Side-chain replacements in a minibinder for a chalcone isomerase domain-containing protein

The target is a chalcone isomerase domain-containing protein from Betaproteobacteria.

Target sequence: MERRACLQLLAAAACAAAVPALRAQATARPPAEALAELPGARLQGSGRLRYFGLHIYDARLWVGPDYPATAPSREDYAAHRFALELEYARSLDGEKIAERSIDEMQRAGPLPDAQRQGWLAFMTTTFPNVVAGSRITGVHRPGEMARFYFNGQPAGELRDPTFAQRFFGIWLGPQTSQPALRRSLLGGTP

Starting minibinder sequence: MSKKERKKKEKELEKLLKSKPKDGDEFLEKLFDIFQLYEKLGYNDIKKDVKKLRKQGKKFGLTKEADAFYNYYLKEMKARKNGEPVPPFDPSLN

Backbone model:
Amino acid sequence: MERRACLQLLAAAACAAAVPALRAQATARPPAEALAELPGARLQGSGRLRYFGLHIYDARLWVGPDYPATAPSREDYAAHRFALELEYARSLDGEKIAERSIDEMQRAGPLPDAQRQGWLAFMTTTFPNVVAGSRITGVHRPGEMARFYFNGQPAGELRDPTFAQRFFGIWLGPQTSQPALRRSLLGGTP
Amino acid sequence: MSKKERKKKEKELEKLLKSKPKDGDEFLEKLFDIFQLYEKLGYNDIKKDVKKLRKQGKKFGLTKEADAFYNYYLKEMKARKNGEPVPPFDPSLN
Repeated sequence: MERRACLQLLAAAACAAAVPALRAQATARPPAEALAELPGARLQGSGRLRYFGLHIYDARLWVGPDYPATAPSREDYAAHRFALELEYARSLDGEKIAERSIDEMQRAGPLPDAQRQGWLAFMTTTFPNVVAGSRITGVHRPGEMARFYFNGQPAGELRDPTFAQRFFGIWLGPQTSQPALRRSLLGGTP
Repeated sequence: MSKKERKKKEKELEKLLKSKPKDGDEFLEKLFDIFQLYEKLGYNDIKKDVKKLRKQGKKFGLTKEADAFYNYYLKEMKARKNGEPVPPFDPSLN
């Protein structure tokens, strides 16, 4: 009888292996730029991007106290103020980050040439080259803009709410190429 | 890209191809850096180098990853040559 109870506890321990990440999320400290943009900022969720096994970055979604607690309002990311923090695990060229971003933004539909060119130009001048430990934080102001920070310092902003929706849709939109990461950022278990 | 800049990147690529990663993480870093240089240099005839990289990856159990890097590179370069959207990478390997 006690052997069966031990096996049940081992099975429960296997399920509990997913819980430590959630507890770490609850105690995480927001970076200074997220606190400045979102008074009372708390961690909504986090996840890791891998590219064919290679760790590229850790992503953290920071929200304010009025962020919706439940779906579907929580999943309507474009309606809410938030900060998405990427902490890179390796070097990448800023130009490549911009090019990949514009490609990913087109998953939600094609872009007129002039709009695509302008958005790519903005991102090319705004996104720096990164190294391991570098952080790029994007701030979403719904209906208004996207603002960017590099290692806590202002990097640029674009007052174009359509850009902001498409850009953050890379991670938070339903057409994301990384649906498990999206679930982890919005506070769901993958 | 200037001739001087191109020659510098080709020298960097040669150094990376000869490097000996100490573990699987270093091997994946090597793959990523090499394929970024292939893209910047516009190299098309890389099959021999990739065969060597795949053999090296076998030591770390990473031949699947080496194959995935190469297969995606071929798709990406074809799409860019044709003016097509870059394809999504395979999320089943993430």

All structures and outcomes here are predictions about the interface, untested by experiment.

Problem: What happens with E76M, in helix 4 of the binder?

Solution: It underperforms the starting design in silico and is dropped. E76 has no lasting contact with the target, and the methionine variant cannot be placed reliably, so the contacts do not explain the loss.

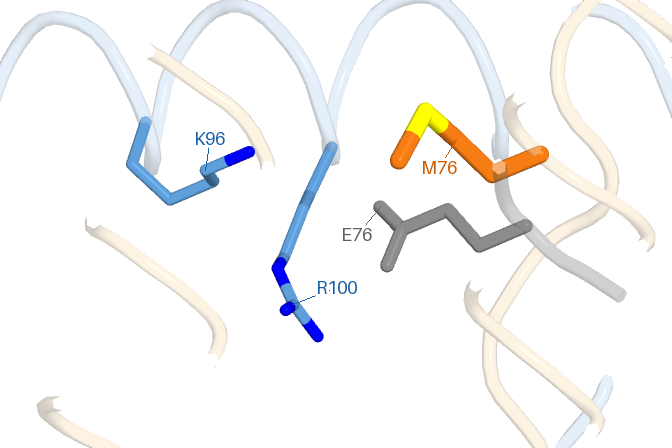
E76M with target K96 and R100, showing the old side chain in gray, the new one in orange and target residues in blue. The close-ups each come from a single predicted structure, whose polar contacts are dashed; the text counts only contacts that most of the models share.

Problem: How does E39S, in helix 2, compare with the starting design?

Solution: The predicted effect is negative, so E39 stays. Its salt bridge to target K96 becomes a hydrogen bond from the shorter, neutral serine. The binder also shifts, losing the salt bridge from E29 to target R90 and the contact between F89 and target Q178. The negative charge probably helps hold the binder in position.

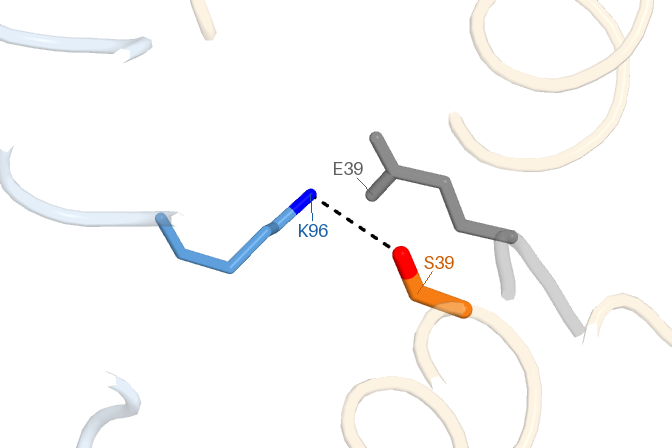
E39S beside target K96.

Problem: What does Y72L do in helix 4?

Solution: This replacement underperforms the start in silico and is set aside. Y72 rests against target Y51 and F52 and hydrogen-bonds to target R100. Leucine has neither the ring nor the hydroxyl, which may be why the variant has no dependable modelled placement.

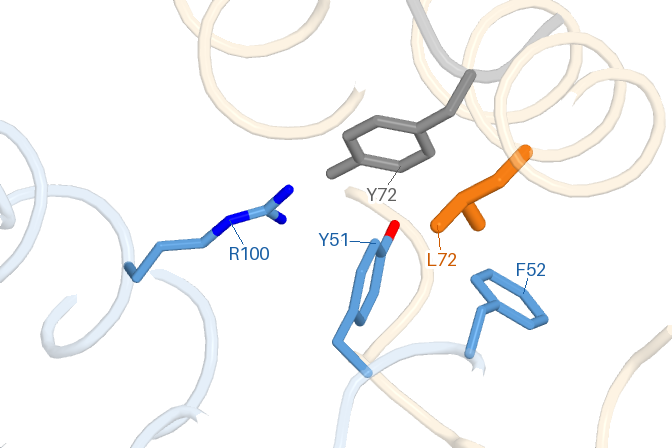
Y72L with target Y51, F52 and R100.

Problem: How does the starting design respond to A68V, also in helix 4?

Solution: The predicted effect is strongly negative, and alanine is retained. A68 lies against target F52, whereas with valine the arrangement of the complex is uncertain. A plausible reading is that two extra methyl groups crowd the target's ring.

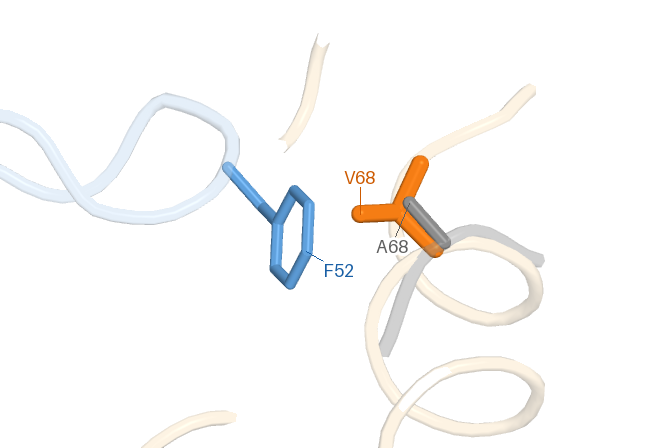
A68V near target F52, with the variant laid onto the earlier design's pose.

Problem: What about F69E at the neighboring position?

Solution: It underperforms the start by a wide margin in silico, so F69 remains. The phenylalanine nestles against target Y51 and F52, while the glutamate variant cannot be positioned with confidence. Trading a hydrophobic ring for a charge that prefers water is likely costly beside these aromatic residues.

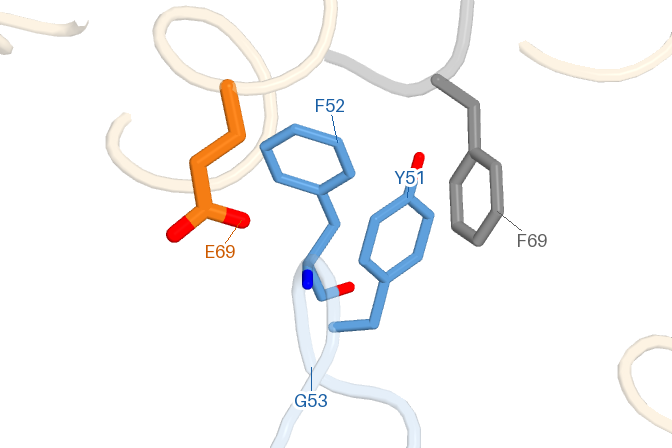
F69E with target Y51, F52 and G53, the variant overlaid on the earlier design's pose.

Problem: What follows from E65N, a turn earlier in helix 4?

Solution: It outperforms the start by a wide margin in silico and becomes the best design so far. E65 only grazes target F52, but N65 hydrogen-bonds to that residue's backbone, and the binder settles into a shifted position. Loops often leave backbone groups free to pair, and a short, neutral amide that can donate or accept a hydrogen bond seems well suited to this one.

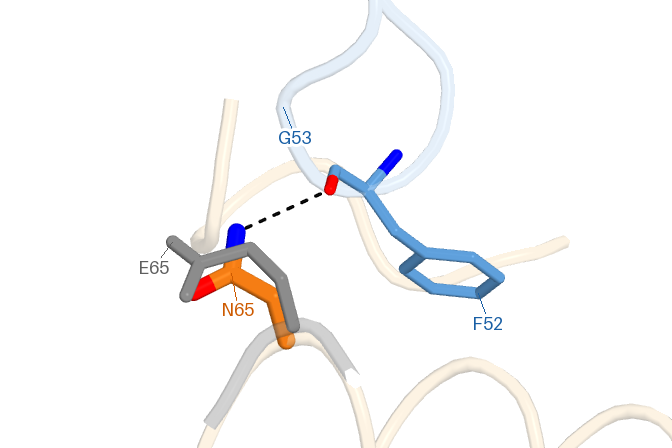
E65N beside target F52 and G53.

Problem: With N65 in place, what does N94Q do at the binder's C-terminus?

Solution: The predicted effect is neutral, and N94 is kept. Both amides lean on target R50, so the extra length appears to add little. Binder R80 also moves away from the similarly charged target K96, with no net benefit.

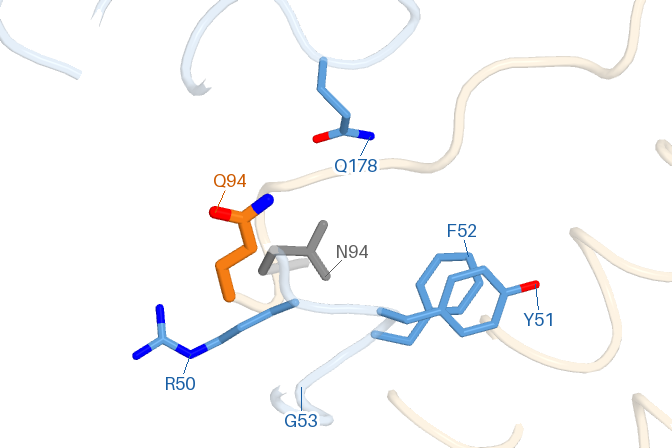
N94Q with target R50, Y51, F52, G53 and Q178.

Problem: How does a ring fare at the same position, with N94Y?

Solution: It runs about level with the best design so far in silico and is not adopted. Tyrosine keeps the contact with target R50 and adds a hydrogen bond to its backbone, while the backbone of binder V86 gains one to target R107. However, binder E39 and E76 now lie near the acidic target D103, where repulsion may offset those gains.

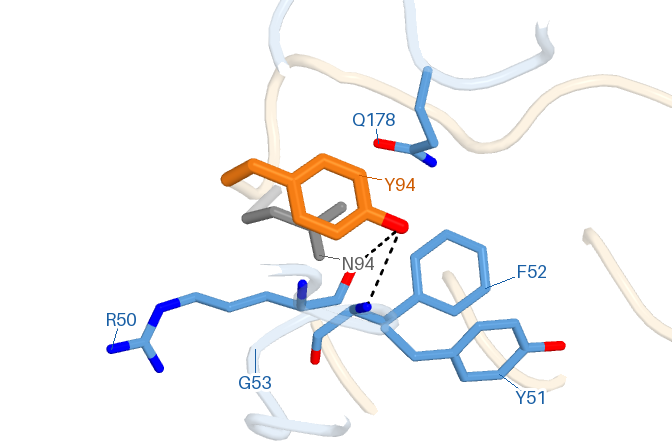
N94Y with target R50, Y51, F52, G53 and Q178.

Problem: What is the effect of E29Y in helix 2?

Solution: The variant underperforms the best design so far in silico, so E29 stays. Glutamate touches target L54 and forms a salt bridge with target R90. Tyrosine touches both but cannot pair charges, a likely source of the loss. The binder also shifts: its K40 loses a salt bridge to target D93, its R80 leaves target K96, and its V86 backbone hydrogen-bonds to target R107.

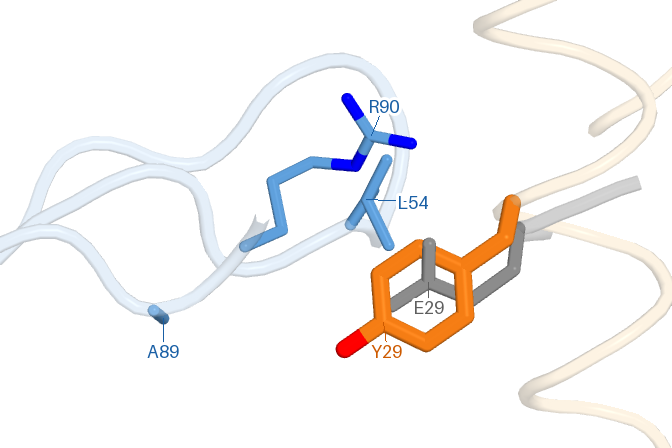
E29Y with target L54, A89 and R90.

Problem: What comes of D90T, in the binder's C-terminal loop?

Solution: The prediction is essentially unchanged, and D90 remains. Either side chain only brushes target F52, which suggests a peripheral position. Binder K40 again loses its salt bridge to target D93, and binder R80 again moves away from target K96, here at no net cost.

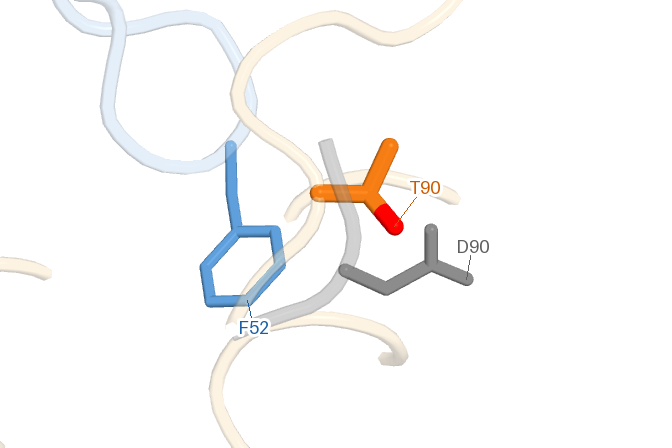
D90T near target F52.

Problem: How does V86K, earlier in that loop, perform?

Solution: The predicted effect is positive, making E65N+V86K the best design so far. V86 sits against target D103, whereas K86 hydrogen-bonds through its backbone to target R107. That bond also appears with N94Y and E29Y, so it is unlikely to be the whole explanation.

The gain may come from the accompanying shift of the binder. Its E12, in helix 1, gains a salt bridge to target K96, its E29 settles against target R90, and its F35 meets target F52. In exchange, binder L28 leaves target G53, and binder F32 leaves target R90 and L92.

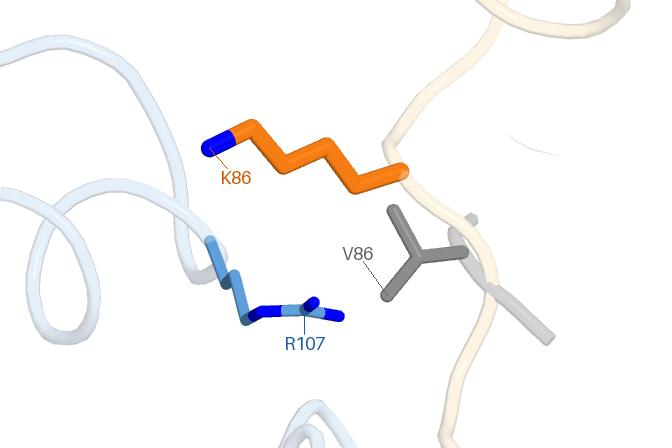
V86K beside target R107, with the old binder laid onto the new pose.

Problem: What does L93M do near the end of the E65N+V86K design?

Solution: It makes no clear difference in silico, so L93 is retained. Leucine and methionine both make only glancing contact with target F52, probably too little for the choice between them to matter.

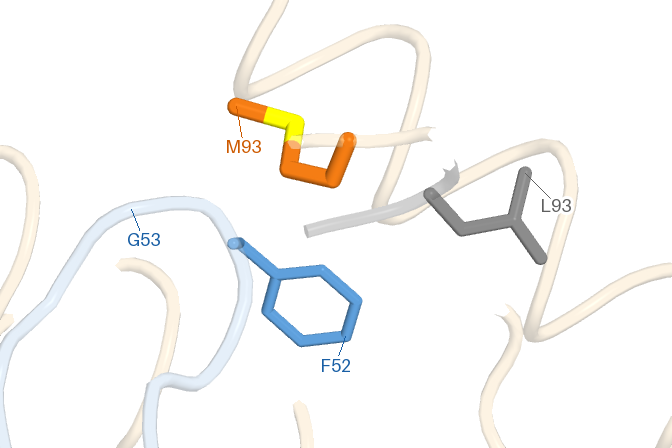
L93M near target F52 and G53.

Problem: What happens when the binder's C-terminal loop carries F89R?

Solution: The predicted effect is strongly negative, and F89 stays. Its ring fits among target Y51, F52, S177 and Q178. Arginine keeps the Y51 contact and the backbone-to-backbone hydrogen bond with S177 but gives up the other packing. It gains a salt bridge to target E104, yet also approaches the positive target R100. Elsewhere, binder F32 regains target L92 and binder E29 no longer rests against target R90. Lost packing and repulsion appear to outweigh the new charge pair.

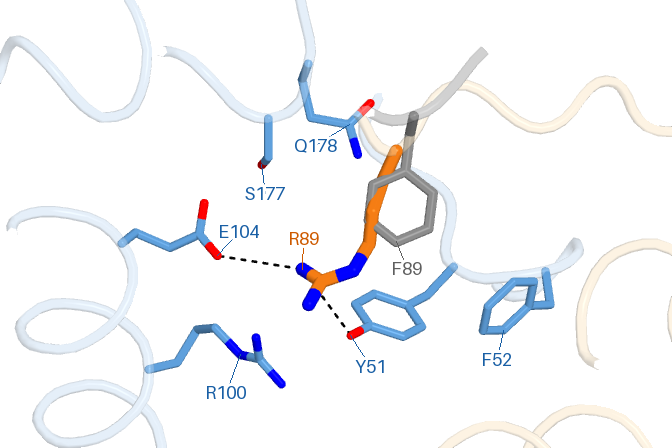
F89R with target Y51, F52, R100, E104, S177 and Q178.

Problem: How does K40S in helix 2 compare with the best design so far?

Solution: The two perform about equally in silico, and K40 is kept. Lysine now forms a salt bridge with target D103, while serine has no persistent partner. Binder K86 also comes against target R107, adding contact but bringing like charges together. The K40 salt bridge seems dispensable.

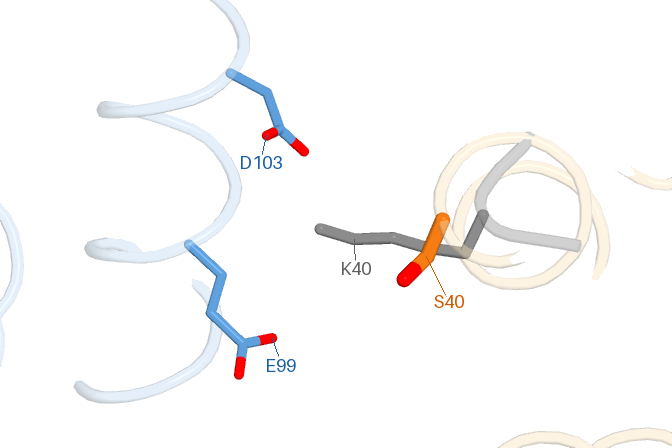
K40S with target E99 and D103.

Problem: What is the result of L28Y, earlier in helix 2?

Solution: It underperforms heavily in silico and is discarded. Both residues contact target L54, and tyrosine adds a hydrogen bond to the backbone of target Y51. But binder E29 loses its packing with target L54 and R90, binder D33 replaces E12 as the partner of target K96, and binder K86 nears the positive target R107. The larger ring may disturb its neighbors more than a hydrogen bond can repay.

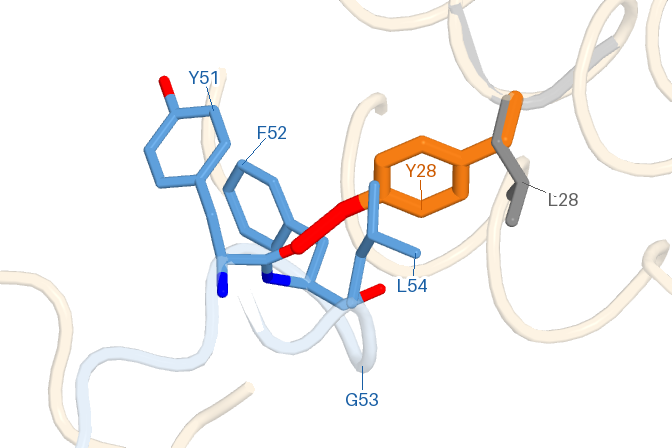
L28Y with target Y51, F52, G53 and L54, the old binder overlaid on the new pose.

Problem: How does E39Q, exchanging an acid for its amide in helix 2, affect the design?

Solution: The predicted effect is large and negative, so E39 remains. In the best design so far it forms a salt bridge with target R100, which glutamine reduces to a hydrogen bond. The two side chains are nearly the same size, so this trial, together with E39S, points to charge as the feature that matters.

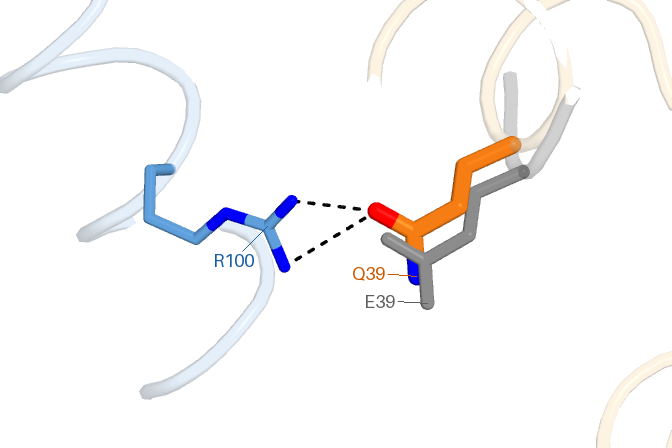
E39Q beside target R100.

The best design overall is E65N+V86K, which far outperforms the start in silico and has a confidently predicted interface.

Final sequence: MSKKERKKKEKELEKLLKSKPKDGDEFLEKLFDIFQLYEKLGYNDIKKDVKKLRKQGKKFGLTKNADAFYNYYLKEMKARKNGEPKPPFDPSLN

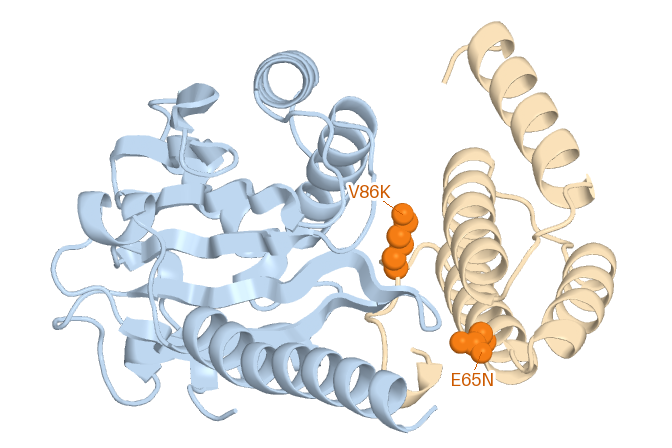
The final complex, with the target in pale blue, the binder in pale orange and the side chains changed by E65N+V86K as orange spheres.

The predictions favor a binder that surrounds target Y51, F52 and L54 with well-fitted hydrophobic side chains. In the final model these are L28, F32 and F35 in helix 2, F69 in helix 4 and F89 in the loop. Trials on the starting design also support a small residue at binder position 68 and tyrosine at 72.

Around that patch, they favor asparagine at binder position 65 to pair with the backbone of target F52, and glutamates at 29 and 39 facing target R90 and R100. Lysine is preferred to valine at binder position 86, where the loop backbone meets target R107. Binder positions 40, 90, 93 and 94 tolerate the replacements tried. The changes predicted to hurt are charges in place of the binder's F69 or F89, extra bulk at 28 or 68, loss of the tyrosine at 72, neutral residues at 29 or 39 and, for unclear reasons, methionine at 76.